# A minibinder against the helical face of Staphylococcus aureus GroEL

A methionine on one of the target's helices was the landmark of this site, ringed by binder side chains in the starting model. The target was a portion of GroEL, a chaperone that helps other proteins fold, from Staphylococcus aureus, and the binder had 63 residues. All structures and binding effects here were computed, and none was measured in an experiment.

Target sequence: MQFDRGYQSPYMVTDSDKMVAELERPYILVTDKKISSFQDILPLLEQVVQSNRPILIVADEVEGDALTNIVLNRMRGTFTAVAVKAPGFGDRRKAMLEDLAILTGAQVITDDLGLDLKDASIDMLGTASKVEVTKDNTTVVDGDR

Starting binder: PIYFNREFLEKLTIDELEDLAEFSLRKYREMRAKAPEDPLAASLARLFKRMYDMAMEILAERQ

Modelled complex:
């Protein structure tokens, strides 16, 4: 599956020569929510770090304290997270997020289902064999359902 | 540990705090240089400066 969203910051790349992020066996967070506070996703990310696997974050937007702490951890080498904006908008966004969730085995974290990021667990995350994120596109290879 | 607040830094050894302070100061300088052209670099510079200051305060308290 490929969609027209690139990484939110070039500081998230894993290959600075190609300016791409290549994630092997990533967890995939699928949400329609805006993520402004790192503390709101900290319990989830602590579980992901224990797995020693990277994470793709698909959200309305990752911003503020959440964005800066994701980049800090990338620069320090603690863990790798790449943030991309949810594709489309309105009903198309909902449909595209549902398609991504089905492909990867994710649970969409949304108020429509009464789900909150603070209470999310690693079993709500999708998986894939590989994710490639460029400045313009995200490609998900072999979703594990 | 993936969130660098005061509580976390207080659990680090002196050697770990010195390493964090050195890393933070180096990254602060890098981001400071990019800040005029890059708002994210400006935010990162403030974060690294805060991390450096916290590490140095804790090191001073342990003397």
């Amino acid at each position: 599956m490929q969609f027209d969203r690139g990484y939110q910051s070039p500081y998230m790349v894993t290959d600075s020569d190609k300016m791409v992020a290549e994630l092997e066996r990533p967890y995939i967070l699928v949400t329609d929510k805006k993520i402004s506070s790192f503390q709101d996703i900290l319990p989830l990310l602590e579980q992901v770090v224990q797995s020693n696997r990277p994470i793709l974050i698909v959200a309305d937007e990752v911003e503020g304290d959440a964005l800066t702490n994701i980049v800090l951890n990338r620069m320090r080498g603690t863990f790798t997270a790449v943030a991309v904006k949810a594709p489309g908008f309105g009903d198309r966004r909902k449909a595209m997020l549902e398609d991504l969730a089905i492909l990867t085995g994710a649970q969409v974290i949304t108020d429509d289902l009464g789900l909150d990021l603070k209470d999310a667990s690693i079993d709500m995350l999708g998986t894939a064999s590989k994710v490639e994120v460029t400045k313009d596109n995200t490609t998900v290879v072999d979703g594990d359902r | 540990p993936i969130y660098f607040n005061r509580e976390f830094l207080e659990k680090l050894t002196i050697d770990e705090l010195e390493d964090l302070a050195e890393f933070s100061l180096r990254k602060y300088r890098e981001m400071r240089a990019k800040a005029p052209e890059d708002p994210l670099a400006a935010s990162l510079a403030r974060l690294f400066k805060r991390m450096y200051d916290m590490a140095m305060e804790i090191l001073a308290e342990r003397q």

That methionine, target M75, met binder F23 and K27 from helix 2, as well as M31 and F48. Binder helix 3 ran along target Y11, L67, T68, V71 and L72, while the binder's N-terminal loop reached a patch around target F38 and L42. Each mutant was compared with the baseline, meaning the best design up to that point.

## The face of helix 3

F48->Y, in binder helix 3, was predicted to bind worse. The phenylalanine had rested against target L72 and M75, and with tyrosine the complex could not be modelled reliably. There were thus no new contacts to interpret, but a hydroxyl may have been hard to accommodate between these greasy side chains. F48 stayed.

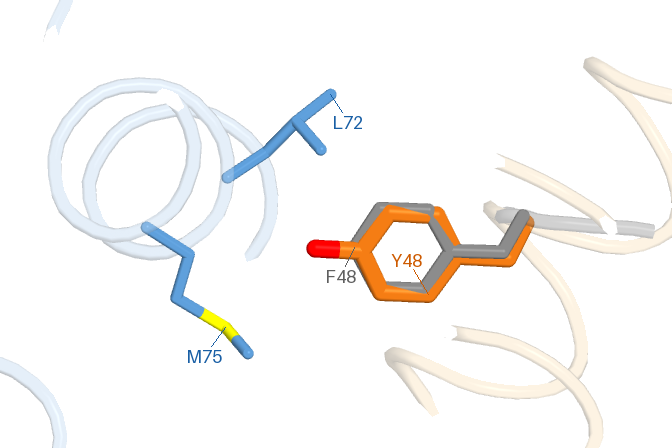
Binder F48->Y beside target L72 and M75, with the old side chain in gray, the new one in orange and target residues in blue. These views use one predicted model apiece and draw its polar contacts as dashes; some don't hold up in repeat predictions, and the text doesn't count them.

L40->V, near the start of the same helix, gave a predicted loss. Leucine had bridged target Y11 and L67, whereas valine touched only Y11. Valine is a carbon shorter and less comfortable in a helix, so both reach and backbone preference may have counted against it. Leucine was kept.

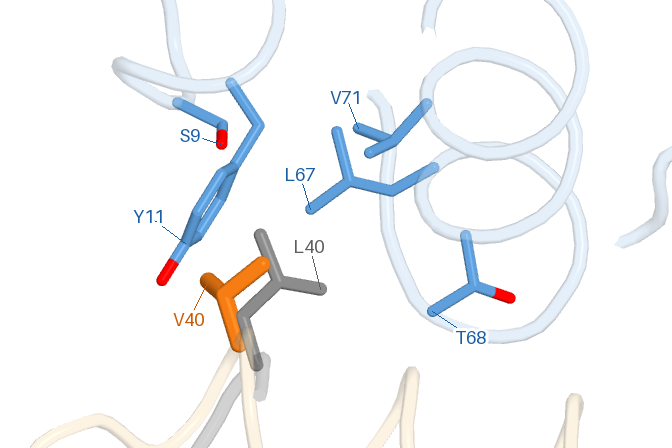
Binder L40->V with target S9, Y11, L67, T68 and V71.

L47->K, further along helix 3, was favored by the calculation. Lysine gave up the leucine's contact with target T68 but still lay against L72, which binder L44 now touched too. Its long carbon chain can cover a hydrophobic neighbor while the charged tip stays in water, which may have suited this spot. This model showed no salt bridge from K47. The mutant became the baseline.

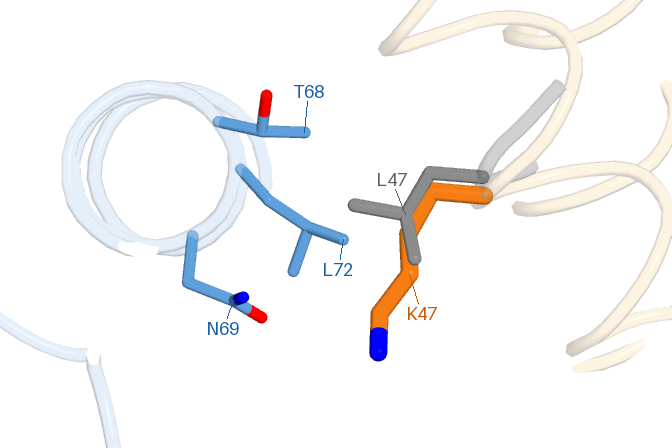
Binder L47->K with target T68, N69 and L72.

## The N-terminal loop and position 47

F4->P, in the binder's N-terminal loop, left predicted binding about the same. The baseline's phenylalanine leaned on target L72, while proline met R76 instead. Binder P1 gained a backbone hydrogen bond to target R76, binder S43 settled against target T68, and binder K47 formed a salt bridge with target D65. Against that, binder I2 lost its packing with target N73. The exchanges apparently balanced, and F4 remained.

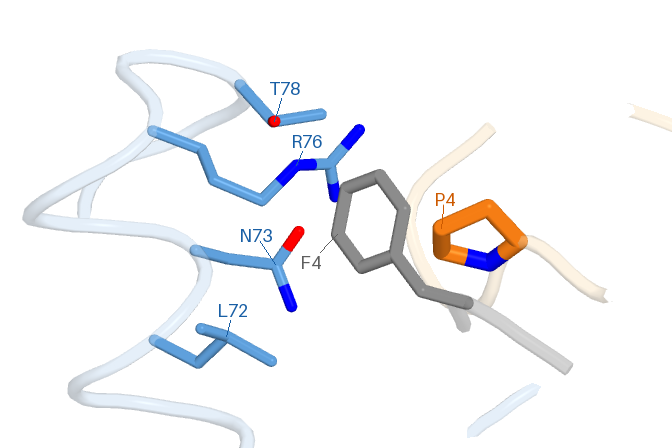
Binder F4->P with target L72, N73, R76 and T78.

I2->S, in the same loop, produced a large predicted loss. Isoleucine had nestled among target F38, L42, L45, E46, V49, N73 and F79, with a backbone hydrogen bond to N73. The serine mutant had no dependable placement on the target. A small polar side chain probably could not fill this mostly hydrophobic pocket, and the mutation was dropped.

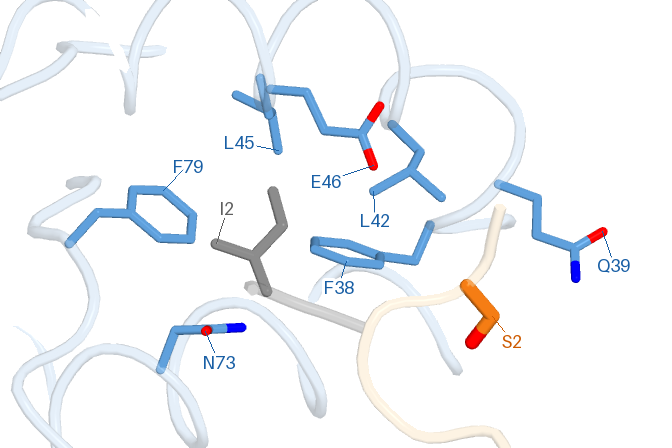
Binder I2->S, laid onto the earlier design's pose, with target F38, Q39, L42, L45, E46, N73 and F79.

K47->P, back in helix 3, was strongly disfavored by the calculation. Lysine had covered target L72, and with proline the position of the binder became uncertain. Proline lacks the backbone NH needed for helical hydrogen bonding, so it probably distorted the helix that also presented binder L44, F48 and M51. K47 was retained.

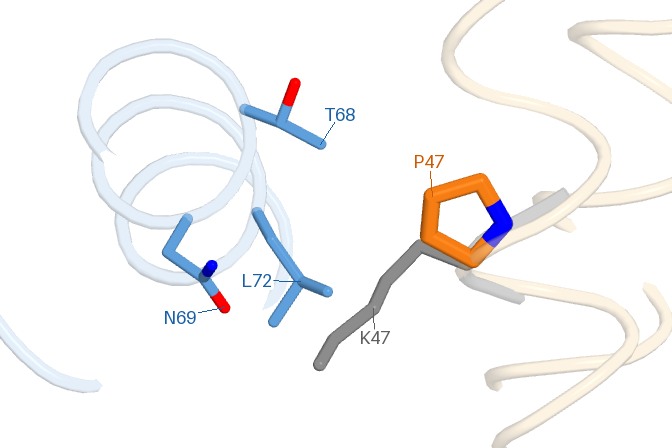
Binder K47->P, laid onto the earlier design's pose, with target T68, N69 and L72.

Y3->G, in the N-terminal loop, was computed to be unfavorable. Tyrosine had spread across target F38, Q39, L42 and N69, while glycine only grazed L42, and binder I2 lost its packing against target N73. Binder F4, S43 and K47 picked up target R76, T68 and D65, respectively, without making up the difference. Removing the side chain likely cost useful contact and loosened the loop, so Y3 stayed.

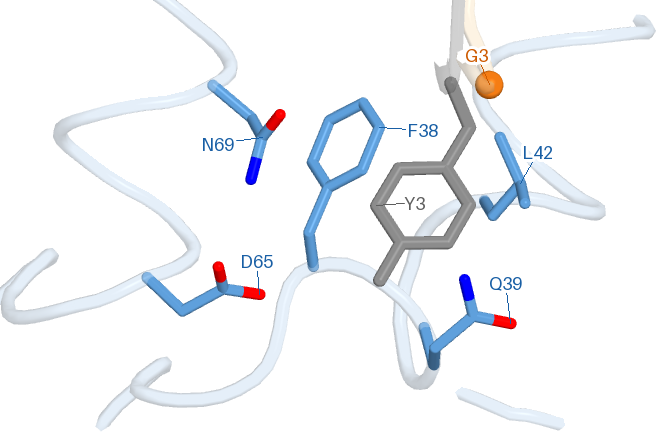
Binder Y3->G with target F38, Q39, L42, D65 and N69.

I2->A was predicted to bind worse. Of the pocket that isoleucine had filled, alanine merely brushed target F38 and L42. The backbone hydrogen bond to target N73 was gone, and binder Y3 came away from target N69, although binder K47 gained target D65 and T68. The loss was milder than with serine, but a methyl group seemed too small for the job. I2 was kept.

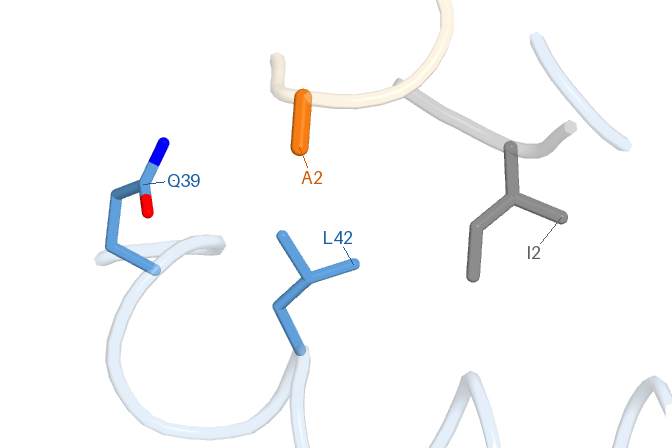
Binder I2->A with target Q39 and L42, the old binder laid onto the new pose.

## The rim and nearby positions

P1->M, at the binder's very first residue, brought a predicted gain. Both proline and methionine made only glancing contact with target N73 and T78. The differences lay elsewhere: binder D19 formed a salt bridge with target R76 and binder K47 with target D65, while binder L44 let go of target L72. A freer terminus may have let the binder settle differently, although the K47 bridge had also appeared in mutants that were no better. M1 was carried forward.

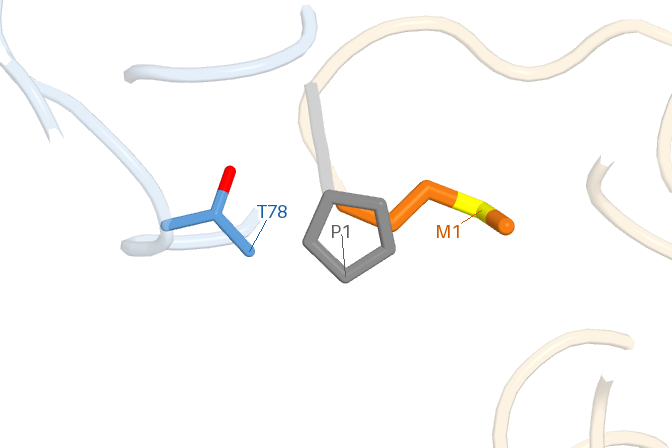
Binder P1->M beside target T78.

For S43->A, in helix 3, the predicted effect was positive. Serine and alanine each just skimmed target T68, so the contacts did not explain the gain. Alanine favors helices more than serine does and has no hydroxyl to strip of water, and either property could have helped. A43 joined the baseline.

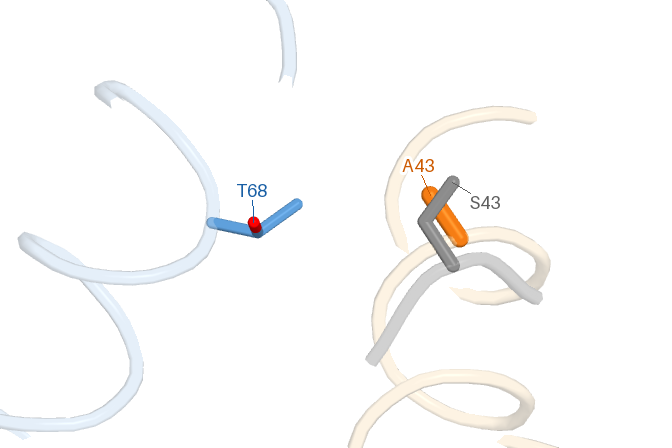
Binder S43->A beside target T68.

L25->K, in helix 2, made no real difference to predicted binding. Neither residue was in lasting contact with the target. Swapping a hydrophobic side chain for a charged one seemed to matter little away from the interface, and the baseline kept its leucine.

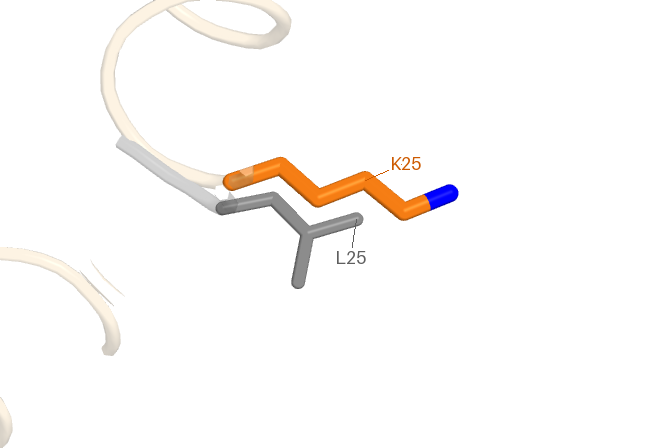
Binder L25->K, with no target residue close enough to be drawn.

N5->F, in the N-terminal loop, was disfavored by the calculation. Neither asparagine nor phenylalanine engaged the target consistently, and the only new interaction was a hydrogen bond from binder Y3 to target D65. The contacts left the loss unexplained, though a bulky ring might have disturbed the loop. The mutation was not kept.

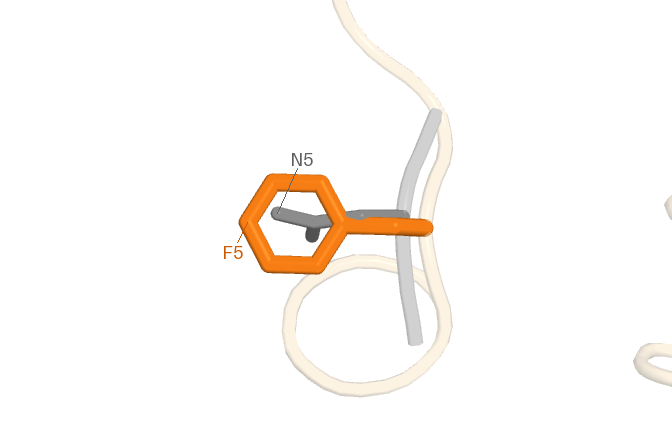
Binder N5->F, with no target residue near enough to show.

## The loop's contacts and helix 2

F4->A gave a predicted loss. Phenylalanine's contact with target L72 was replaced by a faint touch on N69. Binder I2 also lost its packing with target N73, binder Y3 left target Q39, and the salt bridge from binder D19 to target R76 broke. Since proline had been tolerated on an earlier baseline, aromaticity itself did not seem essential. Position 4 may instead have needed enough bulk or rigidity to brace the loop, and F4 stayed.

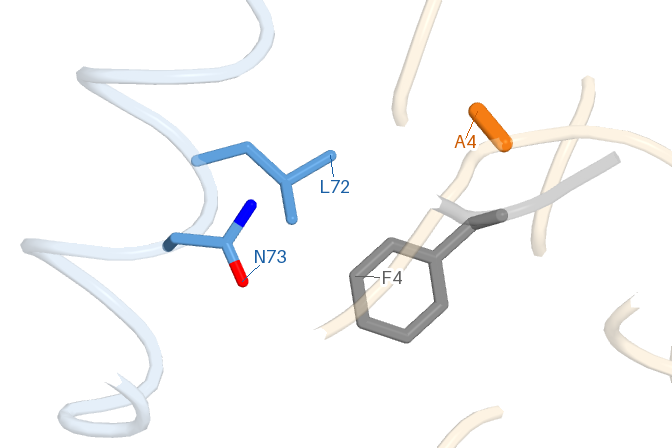
Binder F4->A with target L72 and N73.

I2->K was predicted to bind far worse. Lysine kept the backbone hydrogen bond to target N73 but lay against T78, abandoning the pocket around F38, L42 and F79. Binder M1 moved onto target F38, L45 and N73, while binder Y3 lost target L42 and binder K27 lost target M75. The pocket probably rejected a buried charge, and methionine appeared to be a poor stand-in. Taken with serine and alanine, this argued for both size and hydrophobicity at position 2, where isoleucine remained.

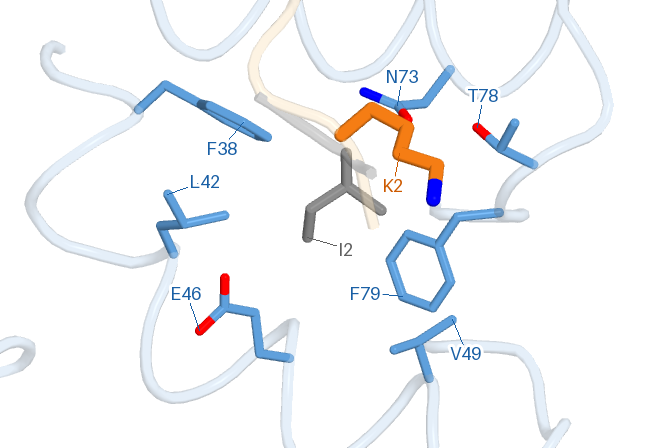
Binder I2->K with target F38, L42, E46, V49, N73, T78 and F79.

F23->Y, in helix 2, was computed to be highly unfavorable. Phenylalanine had lain across target M75 and R76, but tyrosine held only R76. Binder K27 lost M75 as well, and binder D19 lost its salt bridge to R76. The added hydroxyl may have displaced the ring and its neighbors, making this, like position 48, a poor place for tyrosine beside the target's methionine. F23 was retained.

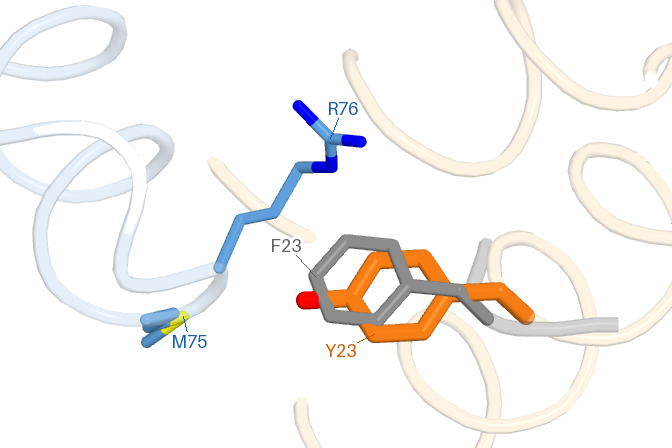
Binder F23->Y with target M75 and R76.

## Loop side chains and the start of helix 3

For Y3->D, the predicted effect was roughly neutral. Aspartate gave up tyrosine's contacts with target L42 and N69, but still touched F38 and made a hydrogen bond to Q39. That polar interaction may have paid for the lost packing, which glycine had no side chain to do. Position 3 thus seemed to accept quite different ways of engaging the target. Y3 stayed in the baseline.

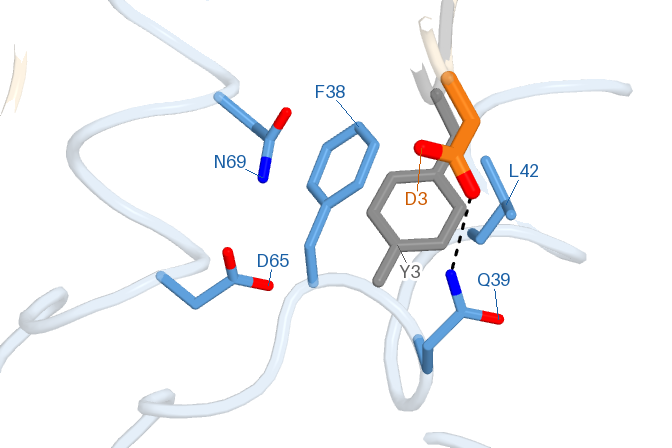
Binder Y3->D with target F38, Q39, L42, D65 and N69.

N5->I was predicted to bind better. Like asparagine, isoleucine had no persistent contact with the target, but neighboring binder F4 regained target R76. Hydrophobicity alone could not account for this, since phenylalanine had been disfavored here. Isoleucine branches close to the backbone and may have restricted the loop to a more useful shape. The mutation was carried forward.

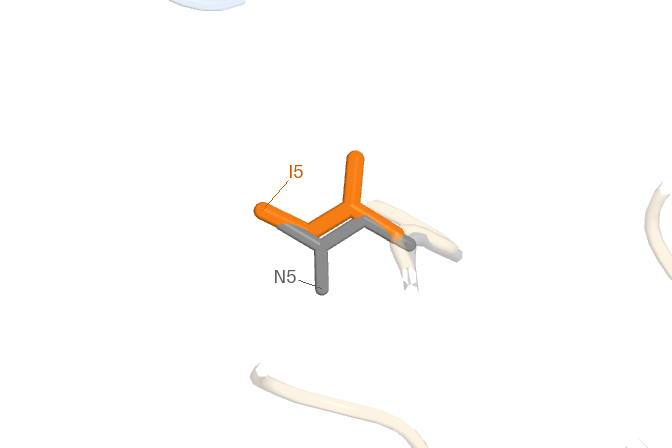
Binder N5->I, with no target residue within drawing range.

P39->E, at the start of helix 3, gave neither a predicted gain nor a loss. Neither side chain made regular contact with the target. Both proline and glutamate commonly occupy the first turn of a helix, which may be why the swap was tolerated. P39 was kept.

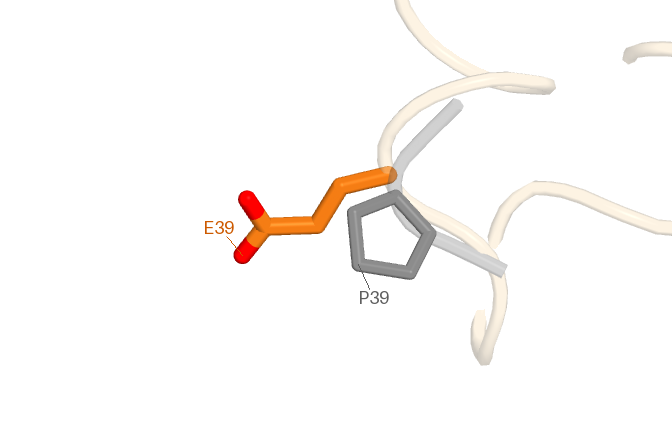
Binder P39->E, with no target residue close enough to appear.

## The whole interface

The best design overall carried P1->M + N5->I + S43->A + L47->K. It was predicted to bind far better than the starting binder, and its interface was modelled with confidence. The original hydrophobic framework was now flanked by salt bridges from binder D19 to target R76 and from binder K47 to target D65, and binder F8 in helix 1 also touched target L42.

Final binder: MIYFIREFLEKLTIDELEDLAEFSLRKYREMRAKAPEDPLAAALARKFKRMYDMAMEILAERQ

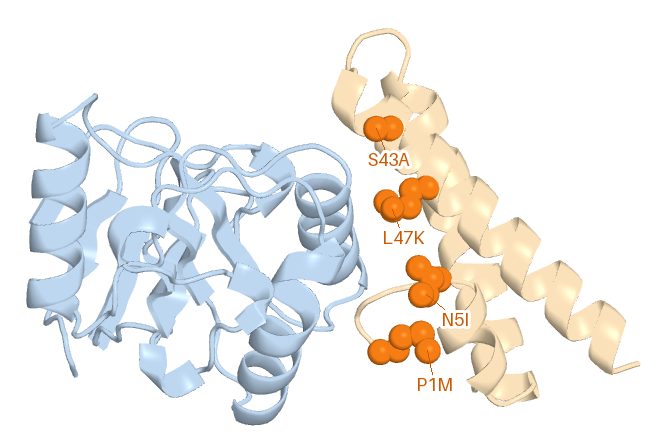
The final complex, with the target in pale blue, the binder in pale orange and the side chains that differ from the start as orange spheres.

The predictions favored a binder that covered two hydrophobic areas. The pocket lined by target F38, L42, L45, V49 and F79 called for a sizeable nonpolar residue at binder position 2, where isoleucine beat small, polar and charged replacements. The surface around target L72 and M75 called for phenylalanine rather than tyrosine at binder positions 23 and 48, with binder L40 extending the cover to target Y11 and L67.

Around those anchors, the calculation preferred lysine at binder position 47, within reach of target D65, and alanine at 43. In the loop it favored methionine at 1 and isoleucine at 5, probably for indirect reasons, and accepted tyrosine or aspartate at 3 and phenylalanine or proline at 4. Besides weakening the anchors, the changes it disfavored were glycine at 3, alanine at 4, phenylalanine at 5 and, most strongly among these, proline at 47 in the middle of the binding helix.